An aspartate near the end of a helix, right beside a lysine of opposite charge, marked the site studied on this DUF6894 domain-containing protein from Bradyrhizobium. The binder was a nanobody (VHH) of 121 residues.

Target sequence: MVKFFFDLHEGGNVLRDEDGLDLPDGRRAEVKAWHTACDVAKDSAGHGDATVKVLVRDERAAVLTVELNARVSWKD

Starting nanobody: QVQLVESGGGVVQPGRSLRLSCAASGFNSFLRASGWYRQAPGKQRELVARIGAFSSYTNYADSVKGRFTISRDNSKNTMYLQMNSLKPEDTAVYYCAAKEGLIHSSDFNYWGQGTQVTVSS

All structures and binding outcomes here were computational estimates, and none was measured. Numbering ran sequentially along each chain, not by an antibody scheme. Each mutant carried swaps in the nanobody and was compared with the working design, the best one up to that point.

The first mutant, N28T/S106D, was more likely to bind than the start, by the model. The starting nanobody could not be placed reliably on the target. Now Thr28 in CDR1 lay against the target's loop residue Asp19, their backbones hydrogen-bonded, and Asp106 in CDR3 formed a salt bridge with the target's Lys42. Pairing opposite charges plausibly helped, though either swap could have contributed. This became the working design.

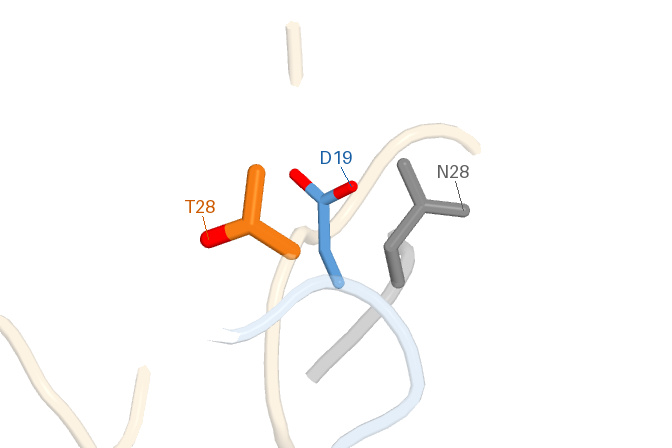
N28T beside target Asp19, with the old side chain gray, the new one orange and the target residue blue. In every panel, a dashed line is a polar contact in that particular model; the text counts only contacts that most of the models share.

S29F/D106G underperformed badly in silico and had no dependable pose. In CDR1, the small Ser29 had rested on the target's Asp17, an unpromising neighbor for a bulky nonpolar ring. Glycine at 106, meanwhile, had no charge to offer the target's Lys42.

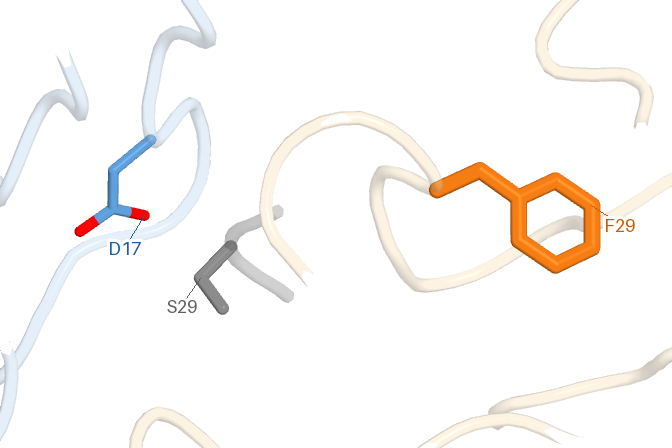
S29F near target Asp17, with the mutant laid onto the earlier design's pose.

With S29T/F30R, the model made binding far less likely and settled on no clear arrangement. Phe30 in CDR1 had nestled against the target's Leu8, Leu15 and Val40, a greasy surface that probably suited charged arginine poorly. Threonine kept a hydroxyl at 29 but added a branch, whose separate effect was unknown.

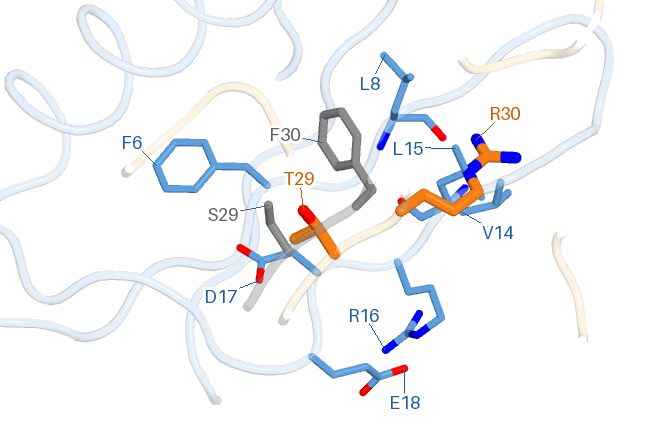
F30R and S29T laid onto the earlier design's pose, near target Phe6, Leu8, Leu15 and Asp17.

The CDR3 pair I103K/D106W underperformed in silico, and its placement was uncertain. Ile103 had only grazed the target's Asp39. Lysine might in principle have paired with that acid, but any such benefit did not offset a change that also removed the salt bridge from Asp106 to the target's Lys42.

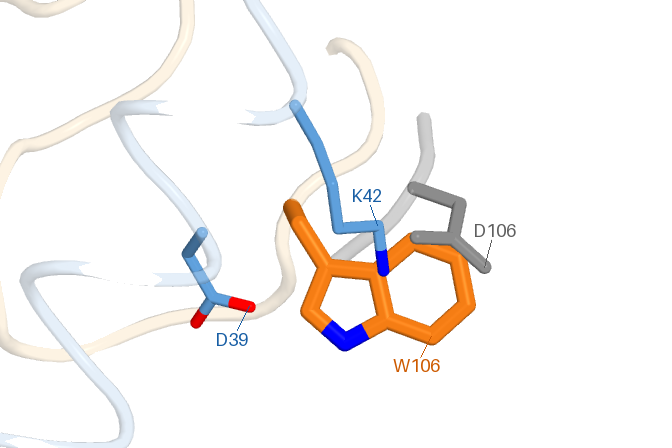
D106W with target Asp39 and Lys42.

A53V/G101F outperformed the working design in silico. In CDR2, Ala53 had hardly reached the target's Leu8 and Leu15, whereas Val53 sat against Leu8. In CDR3, Gly101 had merely brushed the target's Thr36, whereas Phe101 spanned Phe6 and Leu8 on a target strand and Thr36 and Val40 on the helix. Larger nonpolar side chains seemed to cover this patch better, although Ser29 lost its packing against target Asp17, and Arg32 against target Val40 and Asp43. Both swaps were carried forward.

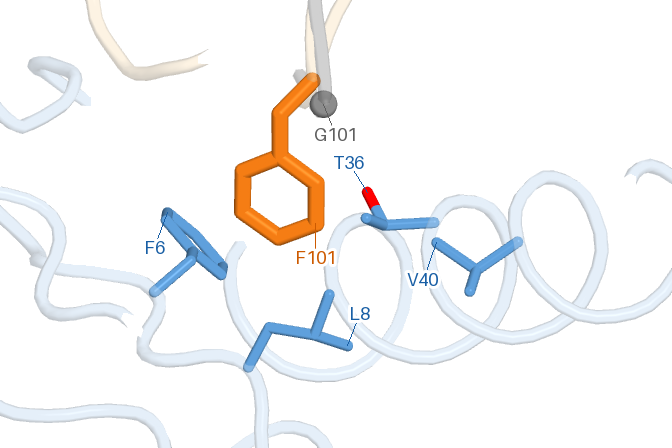
G101F among target Phe6, Leu8, Thr36 and Val40.

Next came R32Y/H104I, which was much less likely to bind, by the model, and lacked a trustworthy pose. Arg32 in CDR1 had leaned on the target's Asp39 and formed a salt bridge with its Asp43, while His104 in CDR3 had hydrogen-bonded to the same Asp39. Removing a positive charge and a polar ring probably left this acidic face of the helix poorly matched.

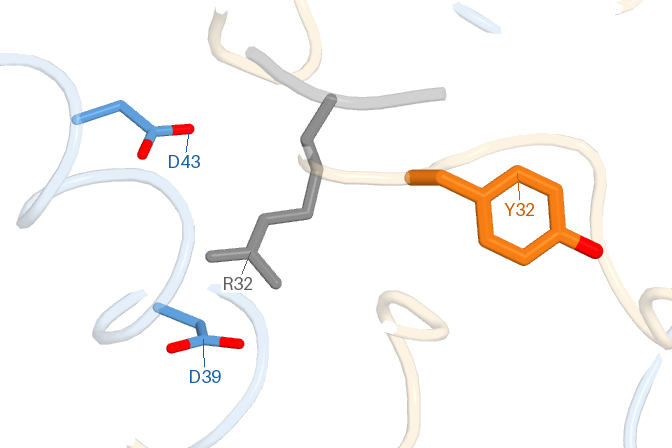
R32Y beside target Asp39 and Asp43.

N59H/D106W underperformed by a wide margin in silico, with no convincing fit to the target. Asn59 in CDR2 had hydrogen-bonded to the target's loop residue His47, and a larger histidine may not have reproduced that geometry. Tryptophan at 106 again gave up the charge pairing with target Lys42.

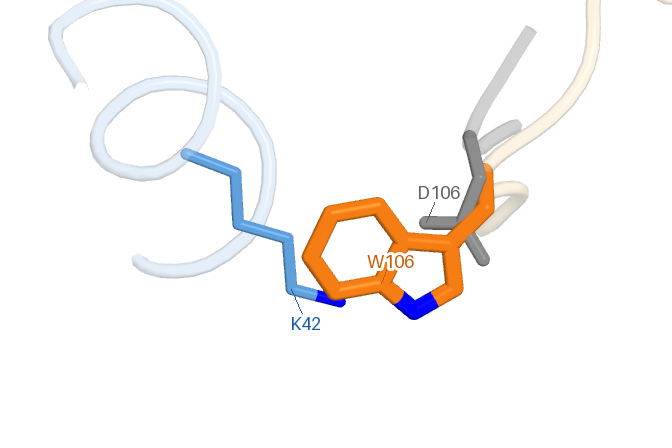
D106W next to target Lys42.

By the model, R32S/F54V was far less likely to bind, and its position was unresolved. Phe54 in CDR2 had lain across the target's strand residues Leu8, Glu10, Asn13, Val14 and Leu15, a surface probably too broad for valine to cover. Serine at 32 had neither the reach nor the charge to replace arginine's salt bridge with target Asp43.

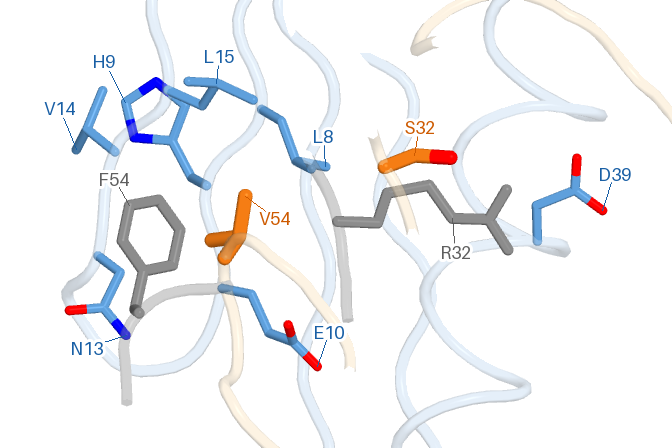
F54V and R32S with target Leu8, Glu10, Asn13, Val14, Leu15 and Asp39.

The mutant R32Y/V53P greatly underperformed in silico and could not be placed with confidence. Tyrosine again removed the charge facing the target's Asp43. Proline, replacing a valine that had touched target Leu8, also restricts the backbone and might have distorted CDR2 right beside Phe54.

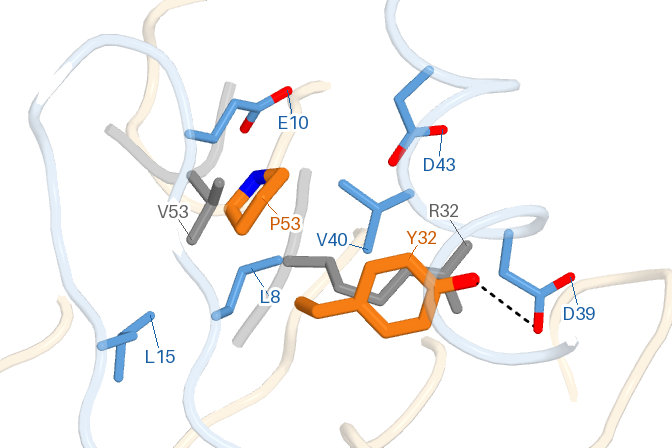
R32Y and V53P with target Leu8, Leu15, Asp39 and Asp43.

Y57W/N59G, both in CDR2, performed about the same as the working design in silico. Tyr57 had rested on the target's Ser44 and His47 and hydrogen-bonded to the backbone of its Asp43. Trp57 lost that bond but lay against all of these residues. Gly59 gave up asparagine's hydrogen bond to target His47, while the backbone of the nanobody's Thr58 gained one. Gains and losses apparently balanced, and the swaps were not kept.

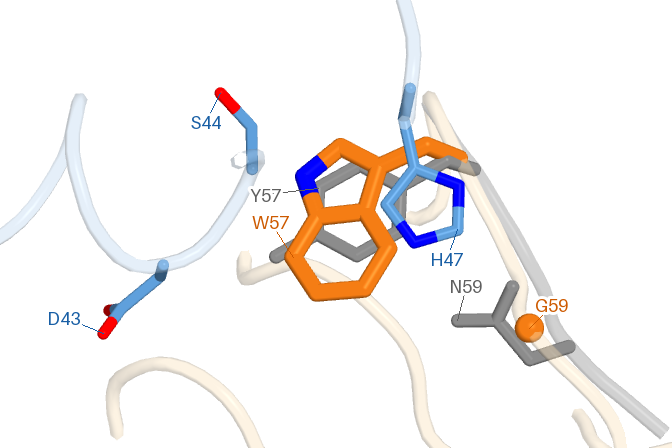
Y57W and N59G beside target Asp43, Ser44 and His47.

For L102A/D106I, binding was much less likely, by the model, and no reliable pose emerged. Leu102 in CDR3 had fitted among the target's Phe6, Leu21, Lys32 and Thr36, with its backbone hydrogen-bonded to that lysine. Alanine presumably left much of this space empty, and nonpolar isoleucine at 106 could not form a salt bridge with target Lys42.

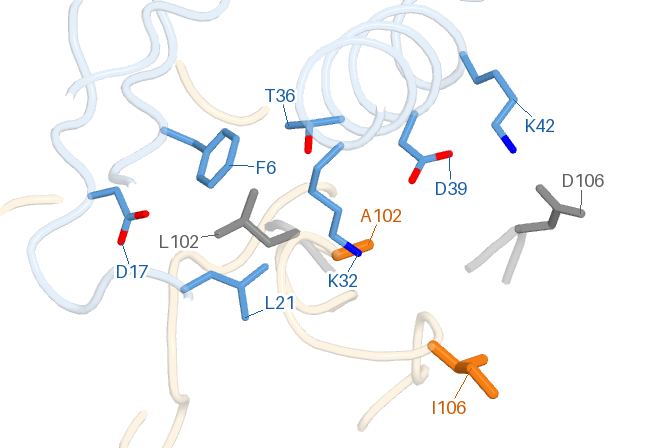
L102A and D106I with target Phe6, Leu21, Lys32, Thr36 and Lys42.

F30H/F101R underperformed severely in silico, leaving the complex ill defined. Both phenylalanines had touched the target's Leu8, with Phe30 extending to its Leu15 and Phe101 to its Phe6, Thr36 and Val40. Histidine and especially arginine are costlier to take out of water, which likely made them poor partners for this largely nonpolar patch.

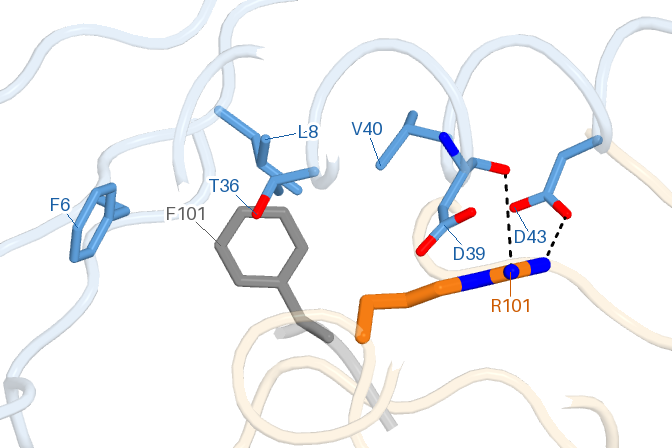
F101R among target Phe6, Leu8, Thr36, Asp39, Val40 and Asp43.

T28N/S34M, both in CDR1, outperformed the working design by a wide margin in silico. By this stage Thr28 only skimmed the target's Asp17 and Asp19. The restored Asn28 hydrogen-bonded to the backbone of target Gly20, and neighboring Ser29 gained hydrogen bonds to target Asp17 and, through its own backbone, Asp19. Small polar groups appeared to suit this acidic loop. Met34 made no consistent contact with the target, so contacts did not explain any part it played. Both swaps entered the working design.

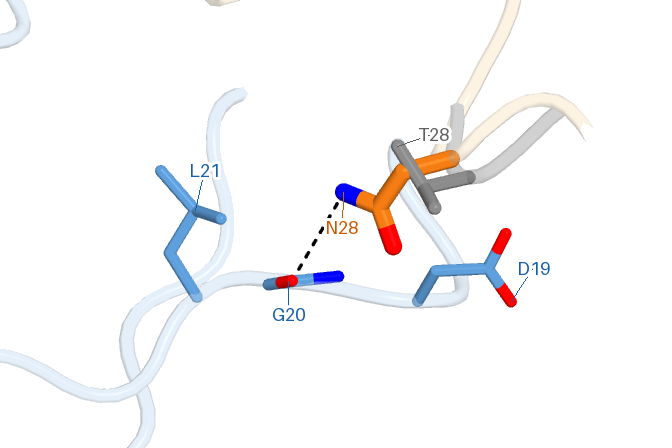
T28N beside target Asp19, Gly20 and Leu21.

The model rated Y57L/F101L far less likely to bind. Leu57 still met the target's Ser44 and His47 but lost tyrosine's contact with Asp43, hydrogen bond included. Leu101 touched target Thr36 without reaching Phe6 or Leu8. Elsewhere, Phe30 came away from target Leu8, and Ala33 and Arg50 lost contacts with target Asp43. Being nonpolar was apparently not enough to replace a ring at one or both positions.

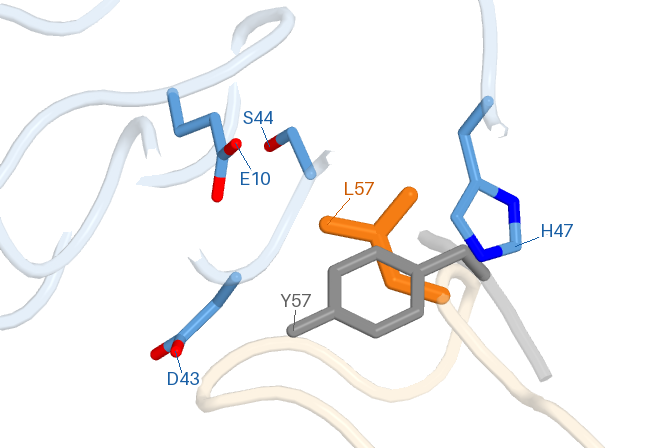
Y57L with target Glu10, Asp43, Ser44 and His47.

In silico, N28T/R32Y underperformed heavily. Thr28 lost asparagine's hydrogen bond to target Gly20, and Ser29 lost its bond to target Asp17. Tyr32 lay against the target's Val40 and Asp43 but lacked arginine's salt bridge and its bond to the backbone of target Asp39. A new salt bridge from the nanobody's Arg50 to target Asp43 did not make up the difference. N28T had earlier been part of an improvement, a reminder that a pair's result need not hold for each member.

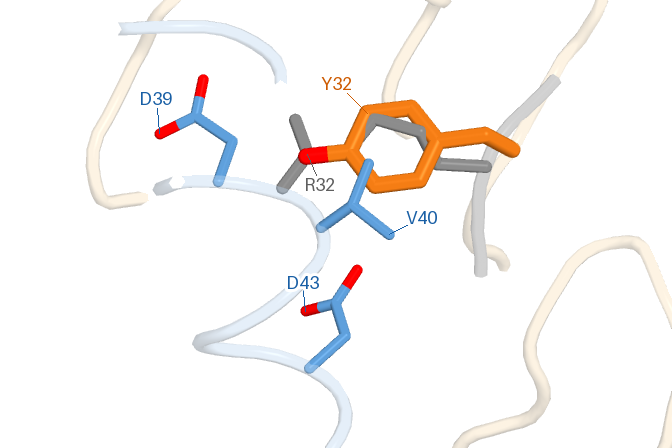
R32Y near target Asp39, Val40 and Asp43.

N28R/F54H was much less likely to bind, according to the model. Arg28 preserved the hydrogen bond to the backbone of target Gly20. His54, however, touched only the target's Asn13 and Leu15, giving up Leu8, Glu10 and Val14, and Arg32 and Tyr57 lost hydrogen bonds to the target's helix backbone. Reduced coverage of the strands was a plausible cause, though the swaps were not tested apart.

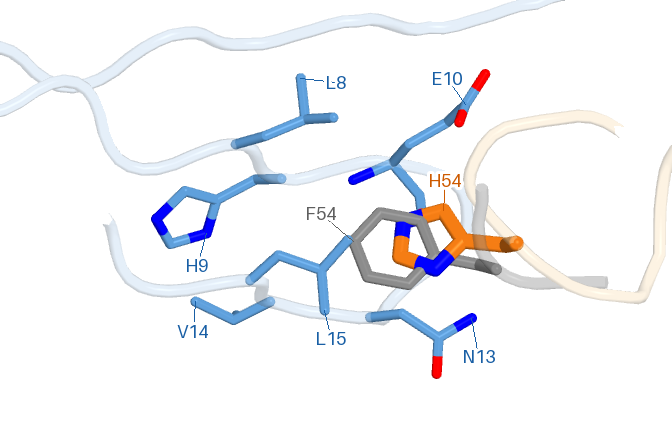
F54H with target Leu8, His9, Glu10, Asn13, Val14 and Leu15.

The combination F54D/H104N markedly underperformed in silico. Of the surface Phe54 had covered, Asp54 met only the target's Glu10, a like charge. Asn104 kept histidine's hydrogen bond to target Asp39, added one to target Lys32 and touched target His35. These polar gains were probably outweighed by lost packing, which extended to Tyr57 against target Asp43 and Leu102 against target Thr36.

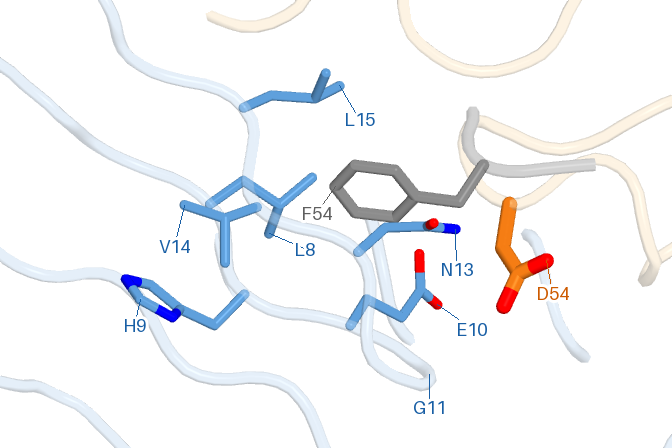
F54D near target Leu8, Glu10, Asn13, Val14 and Leu15.

T58H/L102Q left the nanobody far less likely to bind, by the model. Position 58 in CDR2 made only glancing contact with the target's His47, before and after. Gln102 formed hydrogen bonds with the target's Thr36 and Asp39 but abandoned leucine's seat among its Phe6, Leu21, Lys32 and Thr36. Together with the alanine mutant, this suggested that 102 needed nonpolar bulk.

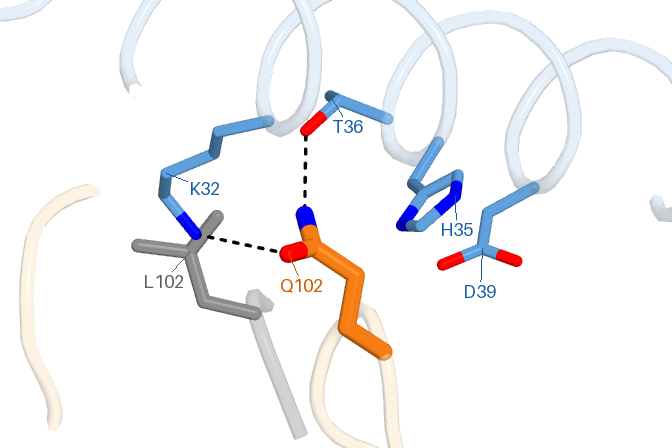
L102Q with target Lys32, His35, Thr36 and Asp39, the old binder laid onto the new pose.

S29F/F101R underperformed sharply in silico and yielded no credible pose. Phenylalanine at 29 lacked the hydroxyl with which serine could bond to the target's Asp17. Arginine at 101 put a charge where a ring had covered the target's Phe6, Leu8 and Thr36. Each swap seemed to oppose the chemistry of its surroundings.

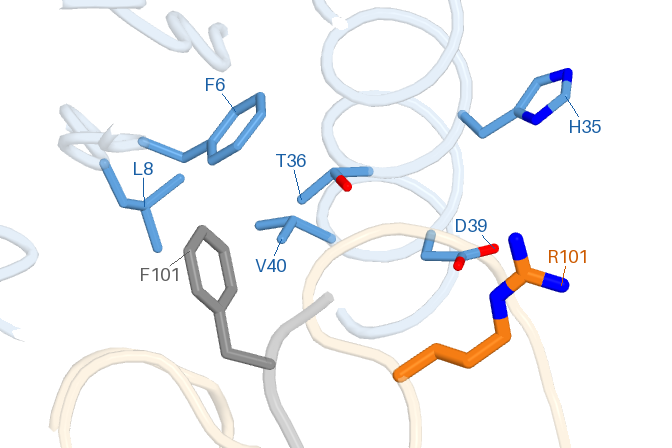
F101R laid onto the earlier design's pose, near target Phe6, Leu8, Thr36 and Val40.

The best design overall was the one reached with T28N/S34M. Because position 28 had returned to asparagine, it differed from the start by S34M/A53V/G101F/S106D. It was far more likely to bind than the start, by the model, and its interface was predicted with moderate confidence.

Final nanobody: QVQLVESGGGVVQPGRSLRLSCAASGFNSFLRAMGWYRQAPGKQRELVARIGVFSSYTNYADSVKGRFTISRDNSKNTMYLQMNSLKPEDTAVYYCAAKEFLIHSDDFNYWGQGTQVTVSS

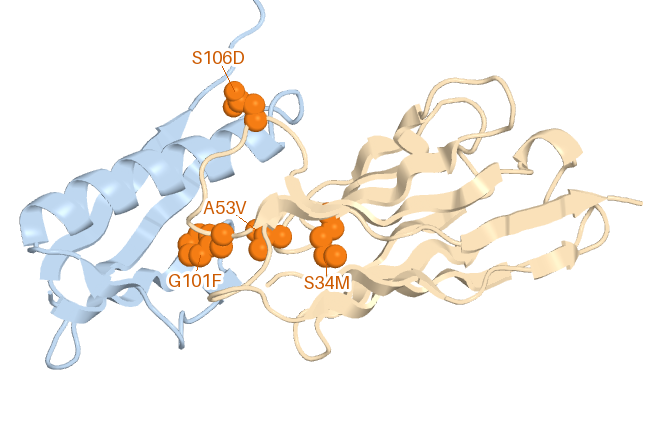
The final complex, with the target pale blue, the binder pale orange and side chains that differ from the start as orange spheres.

Since swaps always came in pairs, preferences at single positions remained inferences. The predictions favored a nonpolar center on the binder: Phe30, Val53 and Phe54 over the target's strands around Leu8, Phe101 between strand and helix, and Leu102 reaching target Phe6 and Leu21. Along the target's helix they favored complementary charges and hydrogen bonds, with the binder's Arg32 and Lys99 paired with Asp43, His104 with Asp39, and Asp106 with Lys42. At the target's loop from Asp17 to Gly20, they favored the small, polar Asn28 and Ser29. The edge near target His47 tolerated tryptophan at binder position 57 together with glycine at 59. The changes to avoid, by these predictions, were smaller or more polar side chains in the nonpolar center, added bulk at 29, and loss of the binder's positive charge at 32 or negative charge at 106.